Q: What surface does this minibinder cover on its target, a plasmid stabilization protein from Coriobacteriales?

Target: MAYAVELTEYAESFLLDNVTSERVLERIERSVEMLAEYPEAGPSYNPDYAAARPPFPCRYLPLSDTPFTLYYLTDDEAQLVTVFDIEWTAGDPRARFTFV

Starting binder: SLYRELVEILRELIEVSESPRRRRRFAHLLEKLLEAGPEGGRPRFVRMVAKSIRSLISSSPNPEQSRRSYRELRERLDALERVLEKMIREEERR

A: A mostly helical, glutamate-rich face with a hydrophobic patch at Leu15, Leu16 and Leu25. All structures and effects here are computed predictions, and real binding may differ.

Q: The first step is Arg44Lys. Binder Arg44 packs against target Leu25, forms salt bridges with Glu22, Glu26 and Glu29, and hydrogen-bonds to Glu22 through its backbone. What happens?

A: Affinity is expected to fall sharply, and no reliable pose emerges. Lysine keeps the charge but probably cannot span several carboxylates as arginine's broad guanidinium group can.

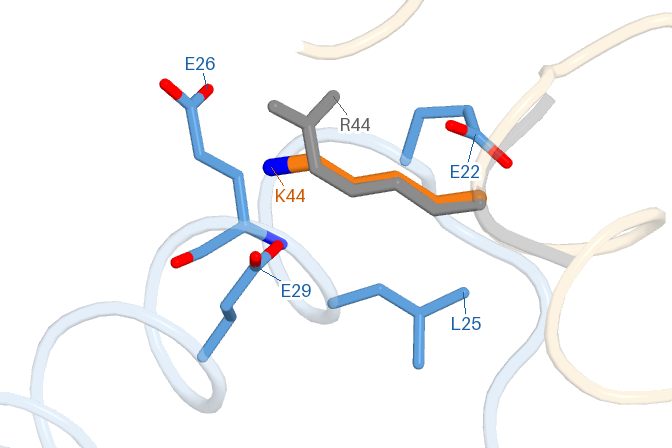
Arg44Lys overlaid on the earlier pose near Glu22, Glu26 and Glu29, with the old side chain gray, the new orange and target residues blue. Throughout, dashed lines are the polar contacts of just the one model drawn; the text goes by what most predictions agree on, which may be fewer bonds.

Q: What about Arg44Tyr + Phe45His? Binder Phe45 rests on target Leu16, Thr20 and Leu25.

A: The pair comes out far behind in the prediction, its placement uncertain. Losing the charge, making the neighboring ring more polar, or both could be responsible.

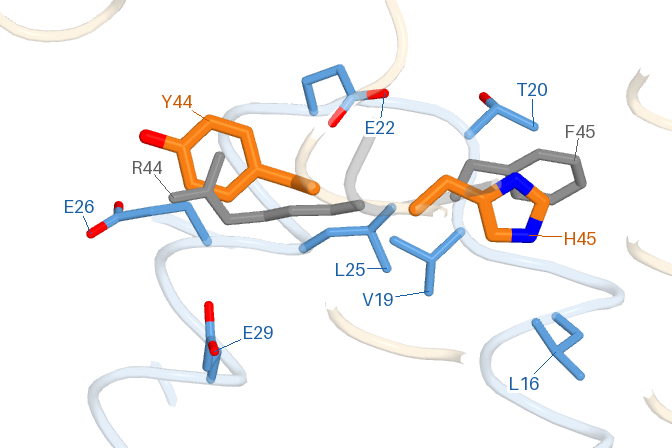
Arg44Tyr + Phe45His near target Leu16, Glu22, Leu25 and Glu29.

Q: And Phe45Trp + Met48Glu, where Met48 lies against target Leu15 and Leu16?

A: This is expected to reduce affinity greatly, and the pose is unresolved. Tryptophan may crowd the patch, while glutamate brings negative charge to leucines on an already acidic face.

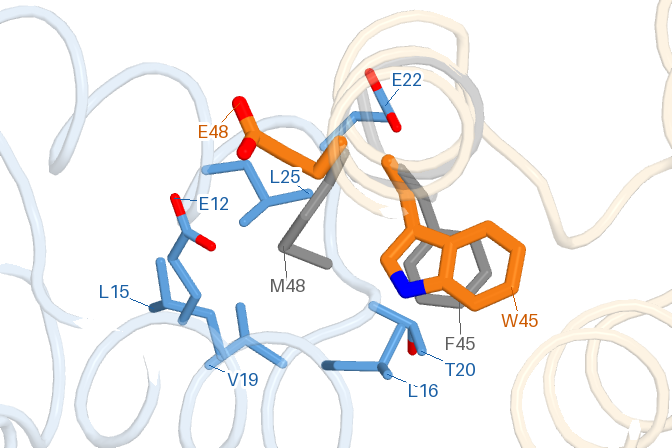
Phe45Trp + Met48Glu overlaid on the earlier pose near target Leu15, Leu16 and Leu25.

Q: Next is Arg42Lys + Arg44Tyr + Arg47Lys. Binder Arg42 leans on target Glu22, and Arg47 pairs with Glu29.

A: It falls behind in the prediction, without a dependable pose. Removing three arginines plausibly disrupts pairing with the glutamates, though their shares cannot be separated.

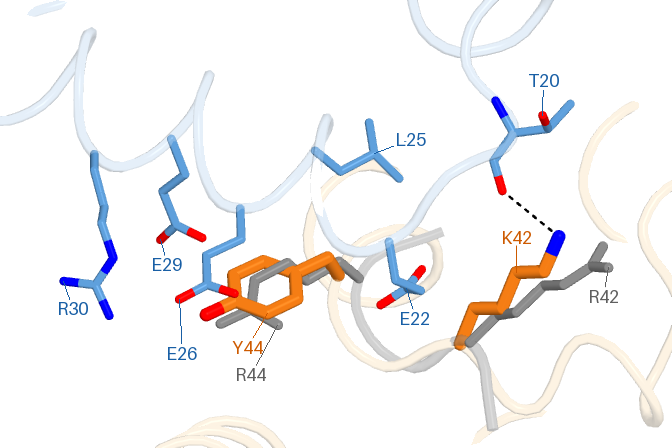
Arg42Lys and Arg44Tyr near target Glu22, Glu26 and Glu29.

Q: How does Arg42Asn fare alone, changing that loop residue beside target Glu22?

A: A large drop in affinity is expected, with no convincing pose. One lost packing contact hardly explains so much.

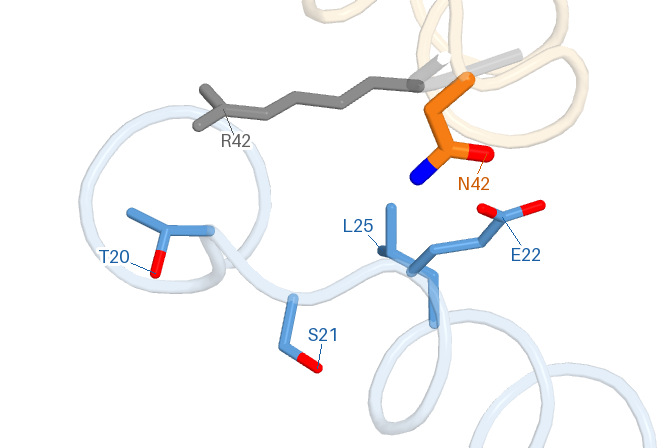
Arg42Asn near target Thr20, Ser21 and Glu22.

Q: Consider Arg25Lys + Leu29Met + Met48Gln. Binder Arg25 forms a salt bridge with target Glu9, while Leu29 and Met48 both touch Leu16.

A: The prediction puts it far behind and cannot place it reliably. Polar glutamine on the leucine patch is a plausible cause, but is not isolated.

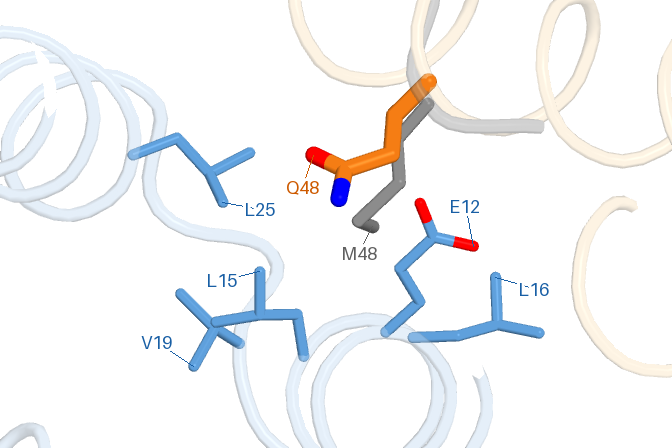
Met48Gln overlaid on the earlier pose near target Leu15 and Leu16.

Q: What of Val49Leu + Lys51Phe? Val49 grazes target Leu16, and Lys51 has no lasting contact.

A: Together they are expected to reduce affinity, leaving the pose in doubt. Added bulk or lost positive charge might matter; the contacts do not say.

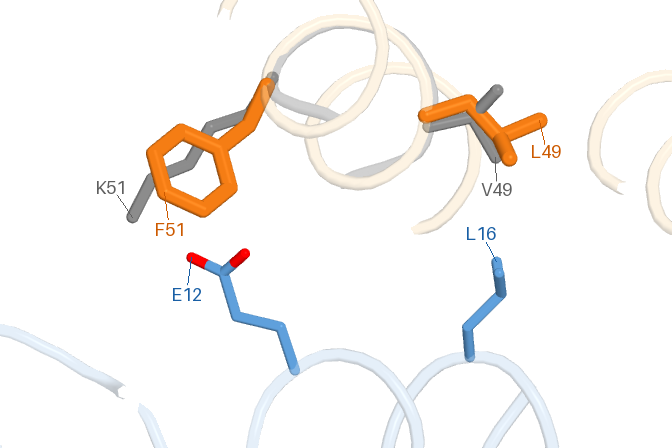
Val49Leu + Lys51Phe overlaid on the earlier pose near target Glu12 and Leu16.

Q: Leu56Ala + Val83Ala changes two residues with no consistent target contact. What follows?

A: It comes out ahead in the prediction, replacing the start as the best design so far. Neither alanine engages the target, but binder Ser52 gains a hydrogen bond to Glu12, while Arg44 loses its salt bridge to Glu26. Smaller side chains may let the binder's helices settle differently.

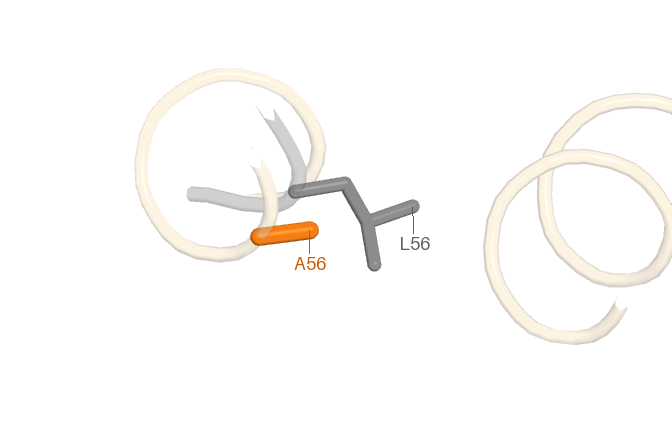
Leu56Ala, with no target residue close enough to draw.

Q: On that design, Met48 touches target Leu15, Leu16 and Leu25. What does Met48Leu do?

A: It is expected to enhance affinity and is carried forward. Leucine keeps only the Leu15 and Leu16 contacts, and binder Lys32 slips off Leu16. The gain may reflect fit: leucine is hydrophobic like methionine, but less flexible.

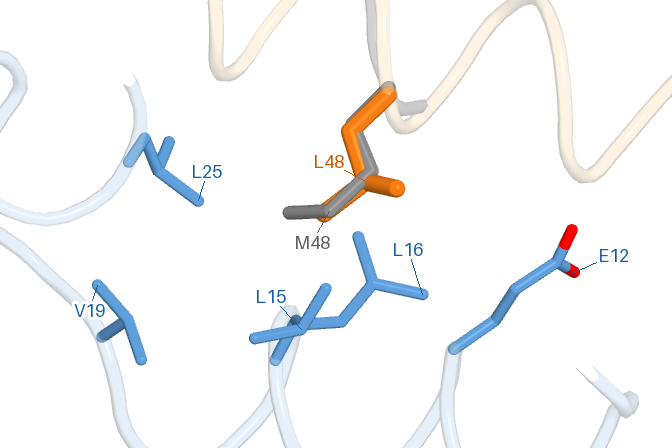
Met48Leu near target Leu15, Leu16 and Leu25.

Q: And Lys51Arg, where the lysine still has no stable partner?

A: Predicted affinity is essentially unchanged, so lysine stays. Arginine only brushes target Glu12 and Glu29, apparently too lightly to matter.

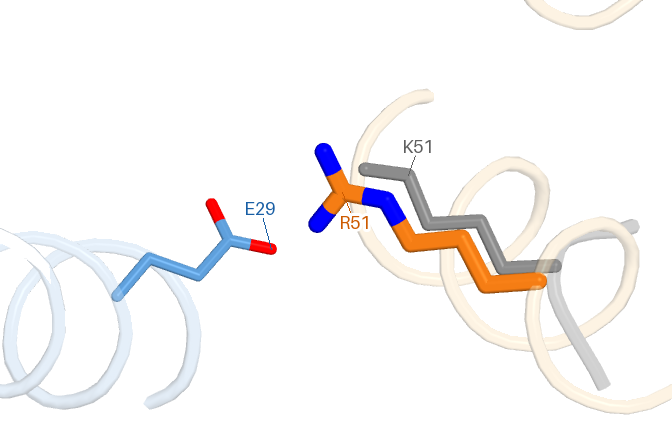
Lys51Arg near target Glu29.

Q: Now Arg25Lys + Ser52Val. Binder Arg25 pairs with target Glu9 and hydrogen-bonds to Ser13; Ser52 hydrogen-bonds to Glu12.

A: This lands far behind the best design so far in the prediction, with no trustworthy pose. Valine lacks the hydroxyl for Glu12, although both substitutions may contribute.

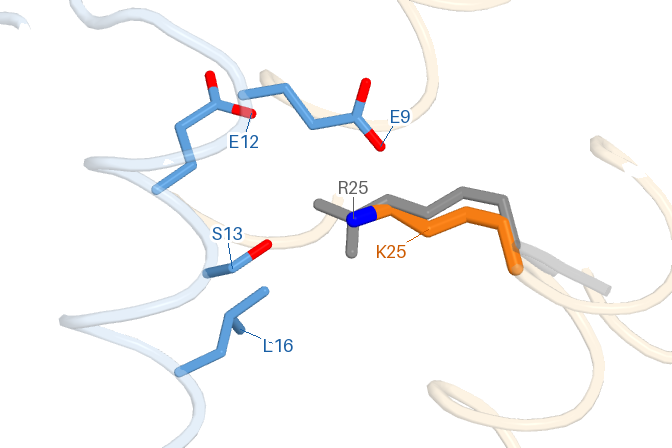
Arg25Lys overlaid on the earlier pose near target Glu9 and Ser13.

Q: What about Arg42Gly + Ser52Val, at the residues touching target Glu22 and Glu12 respectively?

A: The combination is expected to reduce affinity. Glycine's backbone hydrogen-bonds to Glu22, and valine packs on Glu12 and Leu16. However, the serine's hydrogen bond disappears, along with binder Arg25's salt bridge to Glu9 and His28's hydrogen bond to Asp17. The new packing seemingly cannot repay those polar losses.

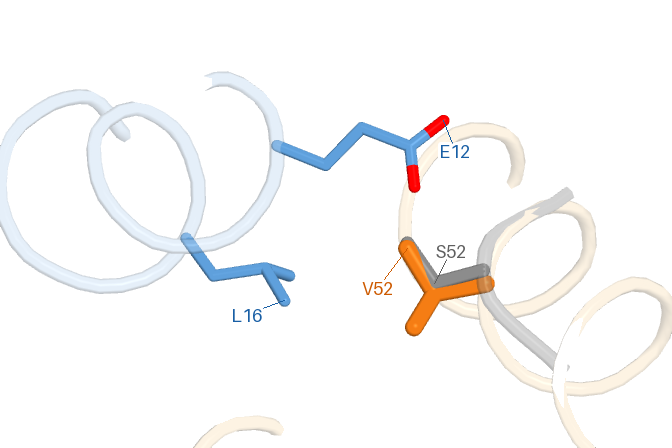
Ser52Val near target Glu12 and Leu16.

Q: Then comes Leu29Ile + Arg42Gly + Lys51Arg. Binder Leu29 now only skims target Leu16, Arg42 rests on Glu22, and Lys51 remains unpartnered.

A: The trio comes out ahead in the prediction and becomes the best design so far. Ile29 and binder Lys32 now pack on target Leu16, while Phe45 gives up both that contact and its backbone bond to Glu22. Gly42 and Arg51 just graze Glu22 and Glu12. Better packing may outweigh new like-charge encounters, binder Arg44 with target Arg30 and binder Glu91 with Glu22, but no single substitution can take credit. Position 42 evidently can do without arginine here.

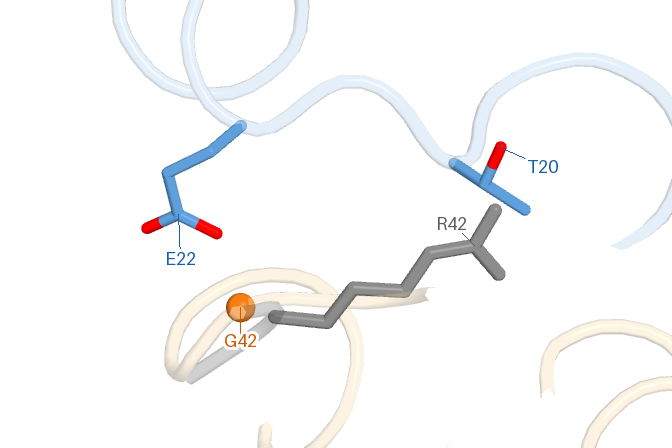
Arg42Gly near target Thr20 and Glu22.

Q: How about Arg25Lys + Glu92Gln? Arg25 now hydrogen-bonds to target Ser13. Binder Glu92 pairs with target Arg30 but sits near Glu29 and Glu33.

A: It comes out level in the prediction and is not kept. Lysine forms a salt bridge with Glu9, glutamine barely reaches Glu29, and binder Phe45 regains Leu16. Neutralizing position 92 removes both repulsion and attraction, which may cancel.

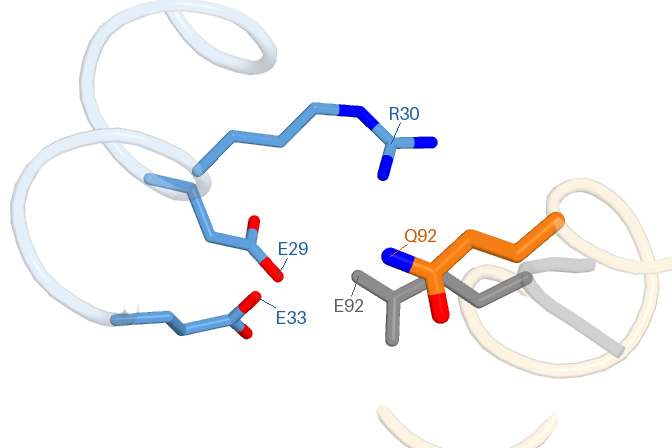
Glu92Gln near target Glu29, Arg30 and Glu33.

Q: And Arg25Lys alone, at that contact with target Ser13?

A: No appreciable change in affinity is expected, so arginine remains. Lysine holds Ser13 and adds the Glu9 salt bridge, while binder Phe45 loses Leu25. This tolerance suggests the accompanying substitutions drove the earlier losses, though the backgrounds differ.

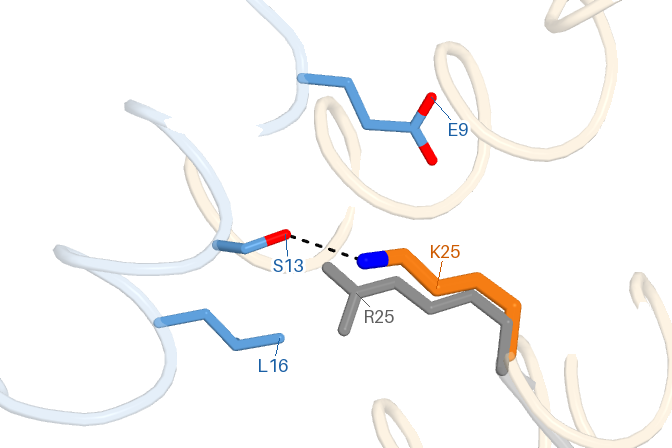
Arg25Lys near target Glu9 and Ser13.

Q: Binder Ser55 packs on target Glu9 and hydrogen-bonds to Glu12. What does Ser55Thr bring?

A: The prediction is about even, and serine stays. Threonine makes the same contacts, presumably because it keeps the hydroxyl.

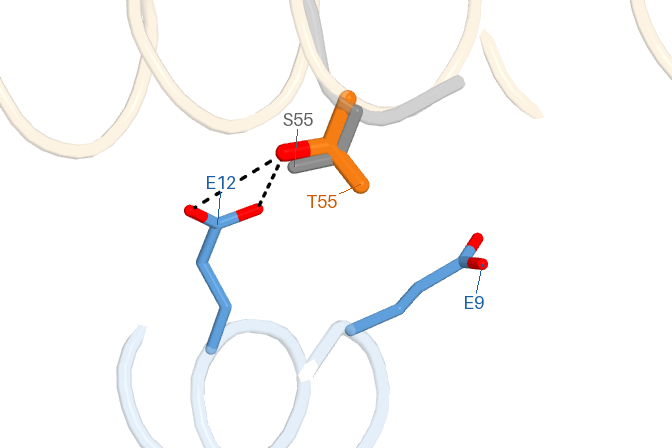
Ser55Thr near target Glu9 and Glu12.

Q: What about Phe45Gln, with the ring now on target Thr20 and Leu25?

A: It is expected to reduce affinity. The backbones of Gln45 and Gly42 hydrogen-bond to target Glu22, but the ring's packing is gone, as is binder Pro43's against Glu22. Even with two like-charge encounters relieved, polar contacts seem a poor replacement for hydrophobic cover.

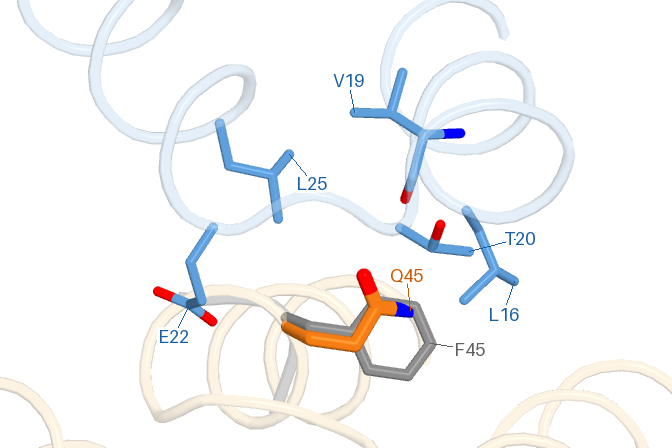
Phe45Gln near target Thr20, Glu22 and Leu25.

Q: And Tyr3Phe, at a residue with no regular target contact?

A: Expected affinity holds steady, and tyrosine is retained. Phenylalanine also stays off the target; binder Phe45 loses Leu25 without evident cost.

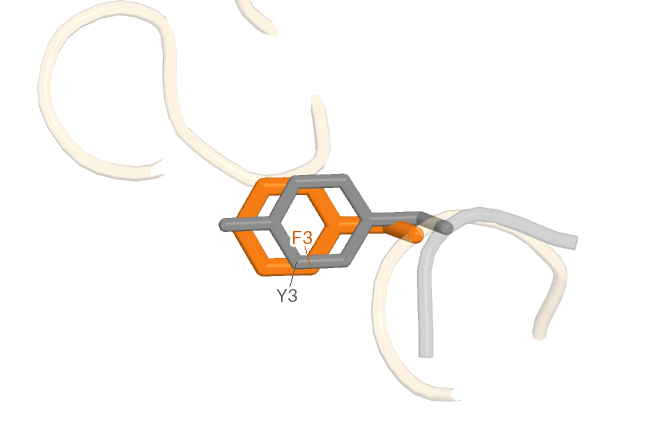
Tyr3Phe, with no target residue within drawing range.

Q: What does Glu18Lys do, in a binder loop that also lacks lasting target contact?

A: It makes little predicted difference and is not adopted. Lysine finds no partner either, so the charge reversal is probably too remote to count.

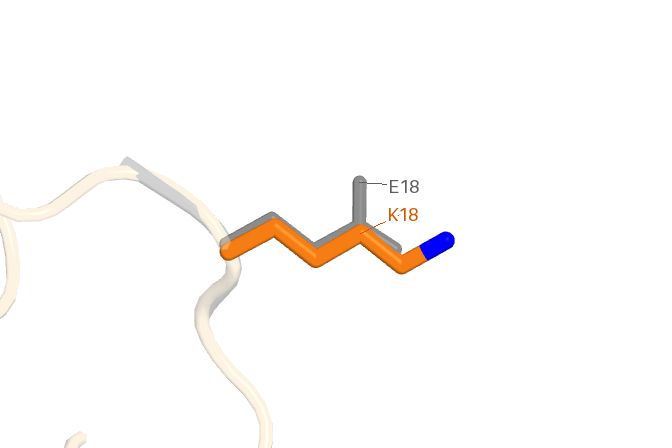
Glu18Lys, with no target residue near enough to show.

Q: Which design is best overall?

A: The one carrying Leu29Ile + Arg42Gly + Met48Leu + Lys51Arg + Leu56Ala + Val83Ala. It comes out far ahead of the start in the prediction, with a confidently modelled interface.

Final binder: SLYRELVEILRELIEVSESPRRRRRFAHILEKLLEAGPEGGGPRFVRLVARSIRSAISSSPNPEQSRRSYRELRERLDALERALEKMIREEERR

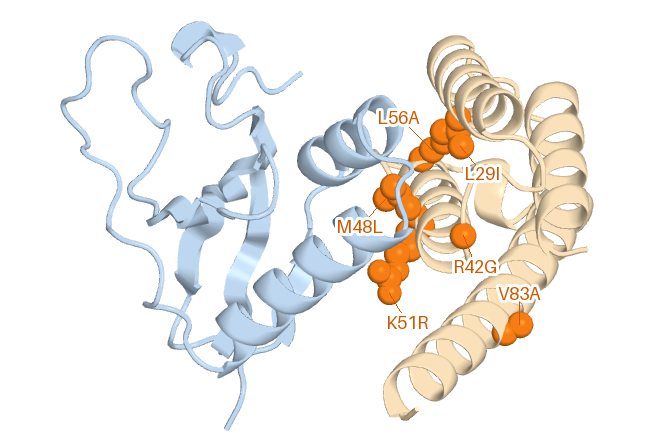
The final complex, with the target pale blue, the binder pale orange and side chains that differ from the start as orange spheres.

Q: So what does this target want from a binder?

A: The predictions favor hydrophobic cover bordered by charged and polar contacts. Binder Ile29, Phe45 and Leu48 cover target Leu15, Leu16, Thr20 and Leu25, helped by Lys32. Binder Arg44 bridges target Glu22 and Glu29, with Arg47 also pairing with Glu29.

At the rim, binder position 25 takes arginine or lysine for target Ser13, His28 bonds to Asp17, and position 55 takes serine or threonine for Glu12. Trimming positions 56 and 83 together is also favored, despite their lack of direct contact.

The predictions argue against replacing Arg44, even with lysine, and against glutamine at 45 or asparagine at 42. Polar residues at 48 and valine at 52 also look unfavorable, though they appear only alongside other substitutions.